Redesigning a nanobody against an HPt domain from Desulfobacterales

The site on this HPt domain-containing protein from Desulfobacterales poses a problem of mixed chemistry. Its helices carry many glutamates and aspartates, interspersed with methionine, leucine and other nonpolar side chains. A binder has to cover the greasy surface while leaving the nearby carboxylates either paired or open to water.

Target sequence: MKDAIYGRKMMADISMLDMEIIQETLDDGGPELLEEMKDMLDEEYAEQIESLKQAAEQSDSATISEIAHKFKGECVSLGFTALSEKCEEIEIKGKNNDLSDIGSLLGQMKNIYEQSISEIKDFVSAA

Starting nanobody (VHH): DVQLQESGGGLVQAGGSLRLSCAASGSVDDFVRLGWWRQAPGKEREFVARISSSRNTKLADSVKGRFTISIDSAENTLALQMNRLKPEDTAVYYCFAFRFRAYWGQGTQVTVSS

Computed backbone of the complex, before any changes:
Amino acid sequence: MKDAIYGRKMMADISMLDMEIIQETLDDGGPELLEEMKDMLDEEYAEQIESLKQAAEQSDSATISEIAHKFKGECVSLGFTALSEKCEEIEIKGKNNDLSDIGSLLGQMKNIYEQSISEIKDFVSAA
Amino acid sequence: DVQLQESGGGLVQAGGSLRLSCAASGSVDDFVRLGWWRQAPGKEREFVARISSSRNTKLADSVKGRFTISIDSAENTLALQMNRLKPEDTAVYYCFAFRFRAYWGQGTQVTVSS
């Protein structure tokens, strides 16, 4: 059955990843290159989440929008689709100076990041 | 389509230095990652160094302190400065770029003799 790698919900699940990019990365450079992609995201996420939290503490909506926009572009290029969509939502909130939900959005971004990393690890293990 | 071309390889004595360069057909600033990988005969390709669009760098443990990666945006090149070379650094070195997918150069041979 199809739920062994991603648990019970795989049948209806939307992948956190652009699997075409992930598969091409595996084809081009094997599991080692894909592991380096995971490390690339770990580096970017750690920096960006801290910057977003600091900007949120300052209620600096312009900086939030700027950080989210940059991180969105990097996520798209690396194939982290769900994370890029969350970045876009945060970017729009920053542009609209609407920070009422920013803490919740940052928490959702953390959950998406963790699930994205888990999917990469599962994909590498199954390869 | 992206074209990558390495140069600067060759034969060098242990303890010596080489500087590799990689020219790209597109702007080096358009990639989310640029880097170098190497492959010794009979071995798998292995990571050497990478640099992000934000200029954050990572080097493999085996080359830390000896190799430096850099981008020259004016010359549109990626460089790898290799100092204190050892025989175990002997390999074909490949330029690498990533945006939506990986792109590889054809490779340049580095041979370090004892």

Residues are numbered sequentially along each chain, not by an antibody scheme. All structures and effects on binding here are computed, not measured, and may be mistaken. Each round makes replacements in the template, meaning the best design so far.

Round 1. R50K/F96I changes two contact residues of the binder. R50, in CDR2, forms salt bridges with target E36 and E43 and lies against M40, while F96, in CDR3, rests on target L33. The pair is predicted to impair binding severely. The model finds no reliable placement for the variant, so there are no new contacts to read. Isoleucine may cover L33 less well than a phenyl ring does, but its effect cannot be separated from that of the lysine.

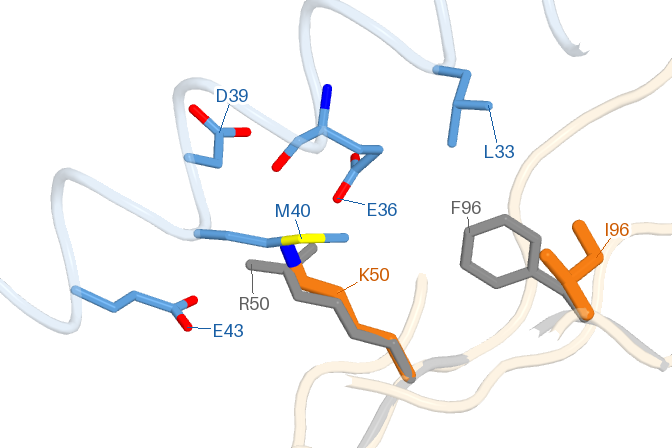
R50K/F96I laid onto the template's pose near target L33, E36, M40 and E43, with old side chains in gray, new ones in orange and target residues in blue. In every panel, a dashed line is a polar contact in that particular model; a bond that most other predictions lack is treated as absent in the text.

Round 2. S52R/F100W enlarges a side chain in each of the same two loops. S52 only grazes target E44. F100 sits against target V76 and S77, and its backbone hydrogen-bonds to that of S77. This variant is much less likely to bind, by the model, and yields no dependable pose. The indole may be too large for the spot beside V76, although the arginine could also be responsible.

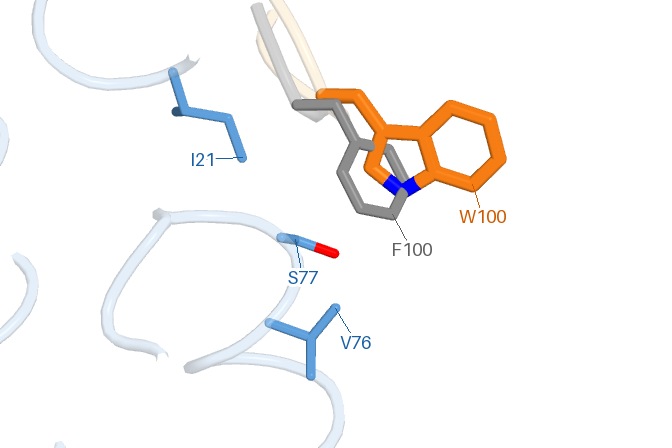
F100W overlaid on the template's pose, with target I21, V76 and S77.

Round 3. S52N/N56H/R99Y/F100Y combines the F100 position with three peripheral ones: S52, N56 and R99 just brush target E44, E47 and S77, respectively. The design is predicted to bind worse. N52, H56 and Y99 remain marginal contacts. Y100 still lies on V76 and S77 but lacks the backbone hydrogen bond, and framework W104 loses its bond to the backbone of target D28. These losses may account for the decline, though no single replacement can be blamed.

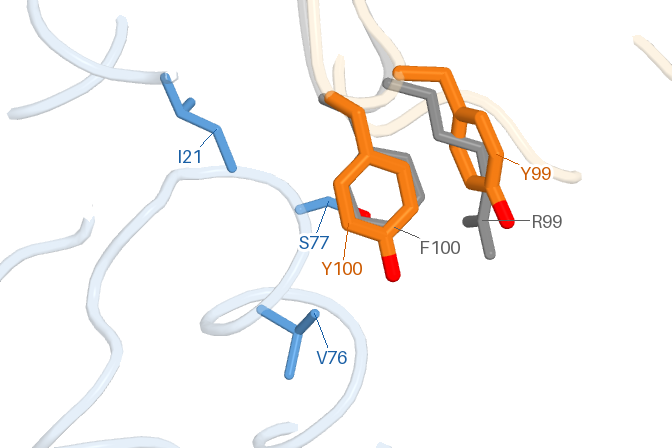
F100Y and R99Y beside target I21, V76 and S77.

Round 4. V32S/F100W alters two binder residues that lean on target S77, V32 from CDR1 and F100 from CDR3. The combination is computed to be highly unfavorable, with no trustworthy complex. Tryptophan at 100 has now accompanied a large setback with two different partners, which casts suspicion on it. Serine, however, also removes nonpolar surface at 32 and could do its own harm.

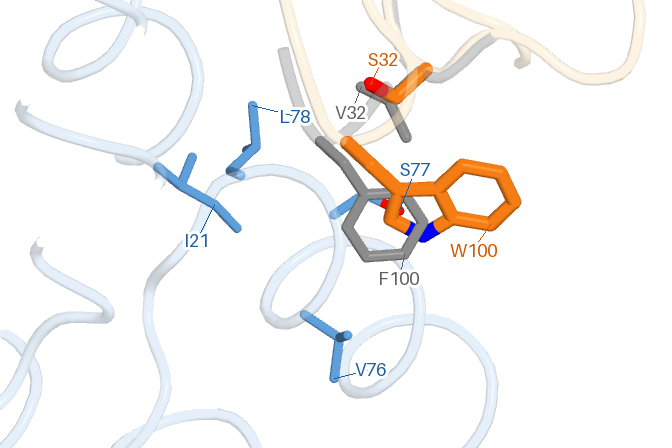
F100W and V32S superimposed on the template's pose, near target I21, V76, S77 and L78.

Round 5. S52V/F100L puts aliphatic side chains in place of the serine near target E44 and the ring on V76 and S77. It is predicted to bind far worse, and its position on the target is uncertain. Leucine keeps the hydrophobicity of phenylalanine without its flat face, so shape may matter at 100. The valine is an equally untested suspect.

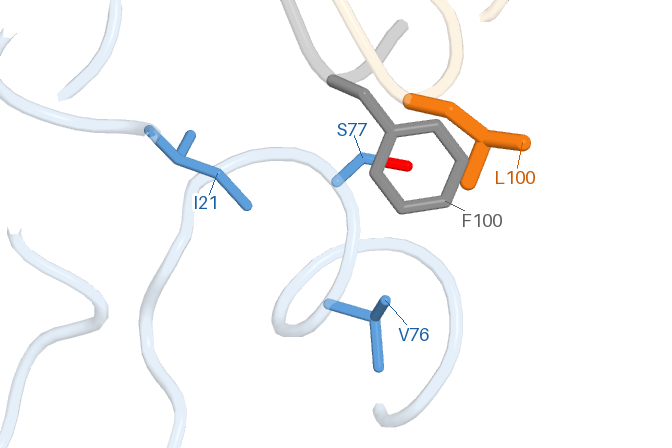
F100L with target I21, V76 and S77.

Round 6. S52Q/S53F replaces neighboring CDR2 serines that make only glancing contact with target E44 and E74. The model makes this variant much less likely to bind and cannot place it with confidence. Such faint original contacts do not explain so large a loss. One possibility is that a phenyl ring at 53 crowds the E74 carboxylate or screens it from water.

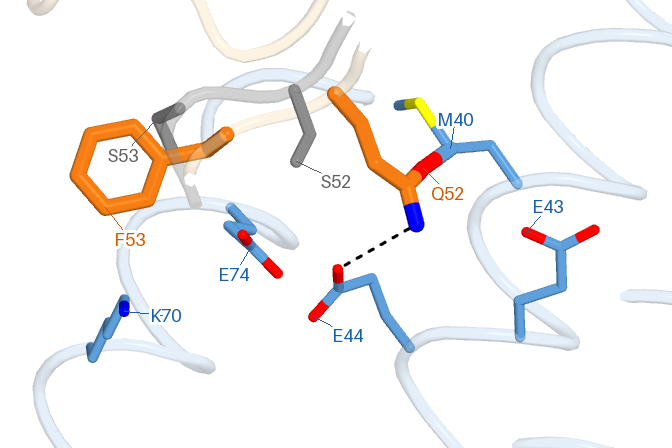
S52Q/S53F among target M40, E43, E44, K70 and E74.

Round 7. R50S removes the arginine that pairs with target E36 and E43 and lies on M40. The replacement is predicted to improve binding, and the variant becomes the template. S50 hardly reaches M40, and the salt bridges from this position are gone. Binder S52 gains a hydrogen bond to E44, while binder R33 loses one to the M40 backbone. Perhaps the arginine's bulk and the cost of burying its charge outweigh its ion pairs, and a short side chain lets CDR2 settle differently. That reading is compatible with round 1, where lysine keeps a long, charged side chain here.

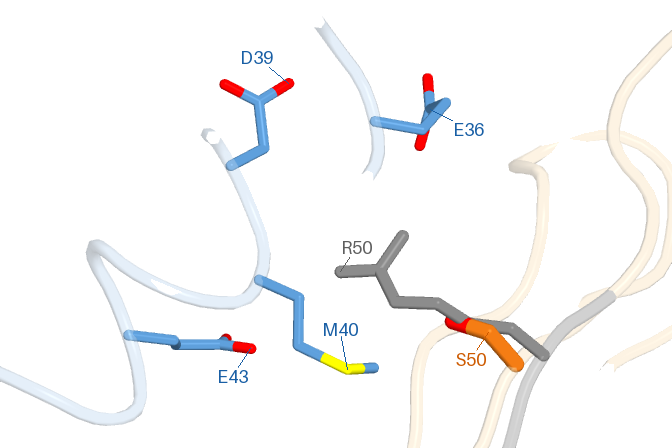
R50S facing target E36, D39, M40 and E43.

Round 8. F100Y adds a hydroxyl to the binder ring that, in the new template, contacts target I21, V76 and S77. Predicted binding is essentially unchanged, and the template is retained. Y100 keeps I21, S77 and the backbone hydrogen bond, though it no longer packs against V76. The shared six-membered ring seems to do the work. This also suggests that tyrosine alone does not explain the decline in round 3.

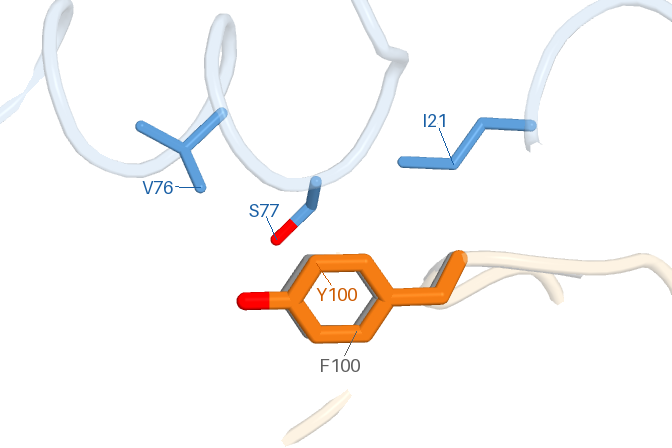
F100Y next to target I21, V76 and S77.

Round 9. F96Y/F98M changes two CDR3 phenylalanines. F96 covers target L33, and F98 fits against T25, M37 and L78. Together the replacements are predicted to impair binding greatly, leaving no credible pose. A hydroxyl beside L33 may be costly to bury, and flexible methionine may fill the space at 98 less well than a rigid ring. Either or both could contribute.

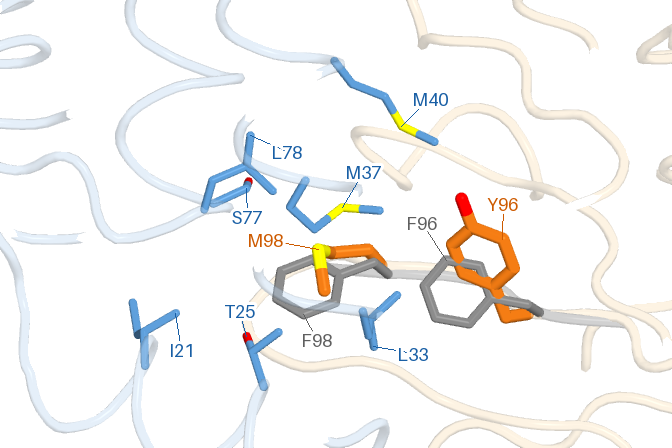
F98M and F96Y with target residues including T25, L33, M37 and L78.

Round 10. R33K/S52N/N56H/R99H spans all three binder loops. R33 lies on target M40 and forms salt bridges with E44 and E74. S52 hydrogen-bonds to E44, N56 touches E44 and bonds to E47, and R99 skims S77. The set is computed to be unfavorable. K33 keeps the M40 contact but not the salt bridges. N52 and H56 preserve the bonds to E44 and E47, while H99 and the F100 backbone each gain one to S77. An unpaired charge near M40 could outweigh those gains, but S52N/N56H also appears in round 3 and may share the blame.

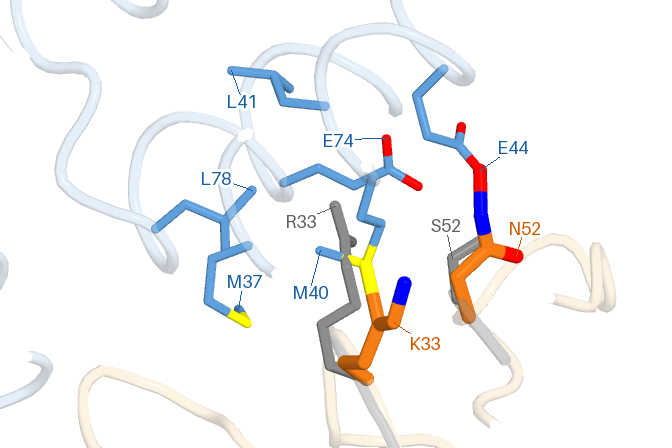
R33K and S52N near target M37, M40, E44 and E74.

Round 11. I51V/F100E trims a CDR2 residue that scarcely meets target M40 and puts a carboxylate in place of the ring on I21, V76 and S77. The variant is predicted to bind far worse, and no convincing complex emerges. Glutamate is the likelier cause, since it sets a negative charge against nonpolar groups on an already acidic target, but it is not tested alone.

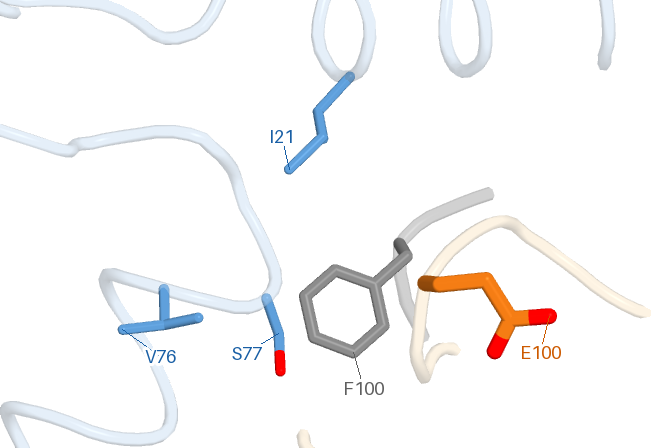
F100E beside target I21, V76 and S77.

Round 12. F98Y adds a hydroxyl to the binder ring nestled against target T25, M37 and L78. By the model, the design is less likely to bind. Y98 retains these contacts and even hydrogen-bonds to T25, so the contacts alone do not explain the decline. The new bond may not repay the cost of taking the hydroxyl out of water. The replacement that is neutral at 100 thus carries a predicted penalty at 98.

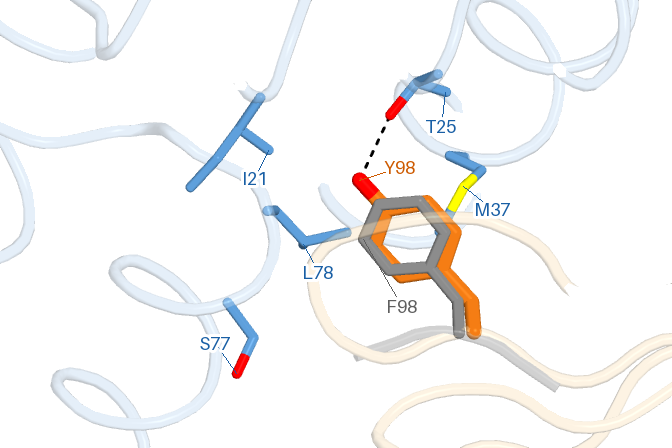
F98Y among target I21, T25, M37, S77 and L78.

Round 13. V32M lengthens the CDR1 side chain that now rests on target E74, S77 and L78. This single replacement is computed to be strongly unfavorable. The pose shifts, and M32 keeps E74 and L78 but leaves S77. Binder R33 trades its salt bridges with E44 and E74 for others with E36 and E43, S52 loses its bond to E44, and the backbone of framework F47 gains one to target E32. Methionine probably does not fit the space that compact valine fills, and so displaces the nanobody.

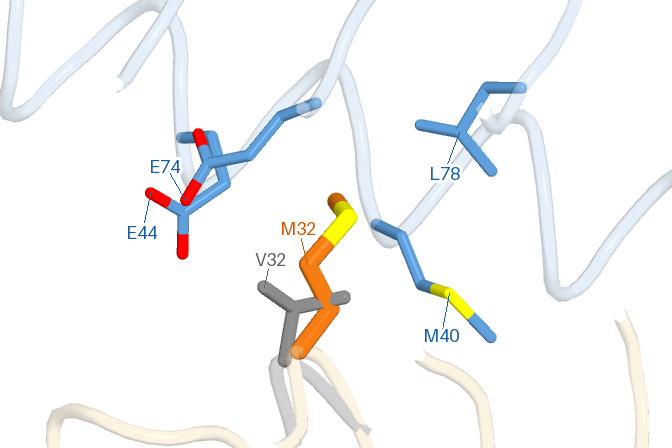
V32M with the earlier binder laid onto the new pose, near target M40, E44, E74 and L78.

Round 14. R33L/N56K removes a positive charge from CDR1 and adds one to CDR2. R33 contacts target M40 and pairs with E44 and E74, while N56 touches E44 and hydrogen-bonds to E47. The variant is predicted to bind better and takes over as the template. L33 of the binder stays on M40, and K56 lies along E43 and E47, forming a salt bridge with the latter. S53 gains a hydrogen bond to E74. At target D28, binder A102 loses contact and W104 moves its bond from the backbone to the side chain. A nonpolar residue plausibly suits M40 better than arginine or lysine, with charge better placed at the rim, although neither replacement is isolated.

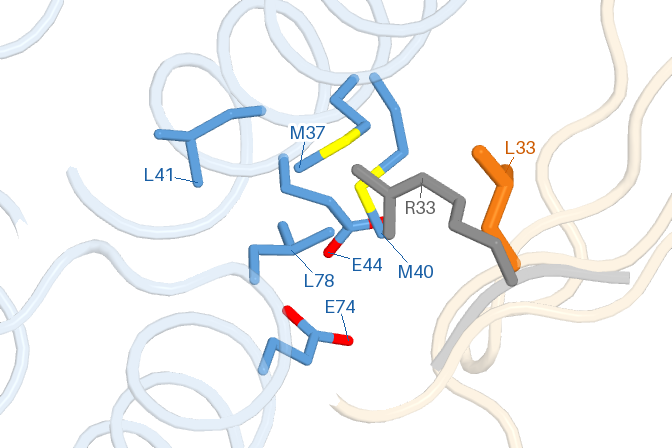
R33L with target M37, M40, L41, E44, E74 and L78.

Round 15. F100Y is tried in this template, where F100 lies on target V76 and S77 and shares a backbone hydrogen bond with S77. The replacement is computed to be about neutral and is not kept. Y100 reproduces those interactions, which suggests that the hydroxyl neither disturbs the ring nor adds much.

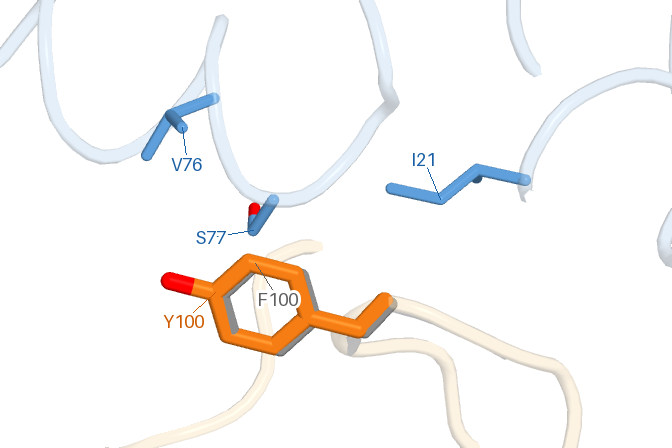
F100Y in the round 14 template, with target I21, V76 and S77.

Round 16. L33M/S52Y/K56N/F100Y again involves every loop. Binder L33 and S52 both touch target M40, S52 also bonds to E44, K56 lies on E43 and pairs with E47, and F100 rests on V76 and S77. The set is predicted to improve binding and is carried forward. M33 reaches M37 as well as M40, and Y52 lies across M40 and E44. The restored N56 hydrogen-bonds to E44 and E47, and Y100 adds I21. Binder R101 gains a salt bridge with D28 as W104 loses its bond there. Fuller cover of the target's methionines is a reasonable explanation, given that F100Y alone is neutral, but credit belongs to the whole set. Evidently position 52 can accommodate a large side chain, at least in this setting.

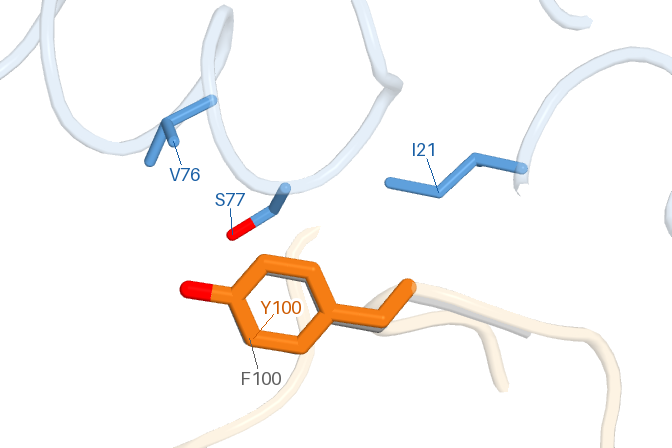
F100Y from the four-replacement variant, against target I21, V76 and S77.

The round 16 design is the best overall. It differs from the start by R33M/R50S/S52Y/F100Y and is predicted to bind far better, with a confidently modelled interface.

Final sequence: DVQLQESGGGLVQAGGSLRLSCAASGSVDDFVMLGWWRQAPGKEREFVASIYSSRNTKLADSVKGRFTISIDSAENTLALQMNRLKPEDTAVYYCFAFRYRAYWGQGTQVTVSS

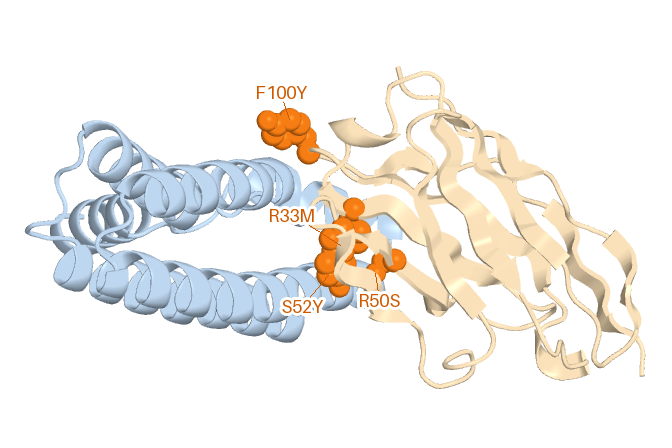
The whole final complex, with the target in pale blue, the binder in pale orange and side chains that differ from the start as orange spheres.

For this target, the predictions favor a nonpolar center with polar partners around it. In CDR3, that means phenylalanine at 96 on target L33, phenylalanine at 98 against I21, T25, M37 and L78, and phenylalanine or tyrosine at 100, with its backbone bonded to S77. Framework W37 and F47 extend the cover over target E32, L33 and E36. Around target M40, the favored arrangement is compact valine at 32, methionine or leucine at 33 and small serine at 50, with tyrosine at 52 in the best combination. At the rim, binder S53, S54 and N56 hydrogen-bond to target E74, E44 and E47, while K58 pairs with E36 and D39, and R101 with E24 and D28.

The predictions argue against methionine at 32, a hydroxyl on the ring at 98 and arginine at 50. With less certainty, because they appear only in combinations, they also disfavor tryptophan, leucine or glutamate at 100, replacing F96, and phenylalanine at 53. Acidic as the site is, the modelled gains come with fewer arginines, so a salt bridge alone is a poor reason to keep a long, charged side chain beside M40.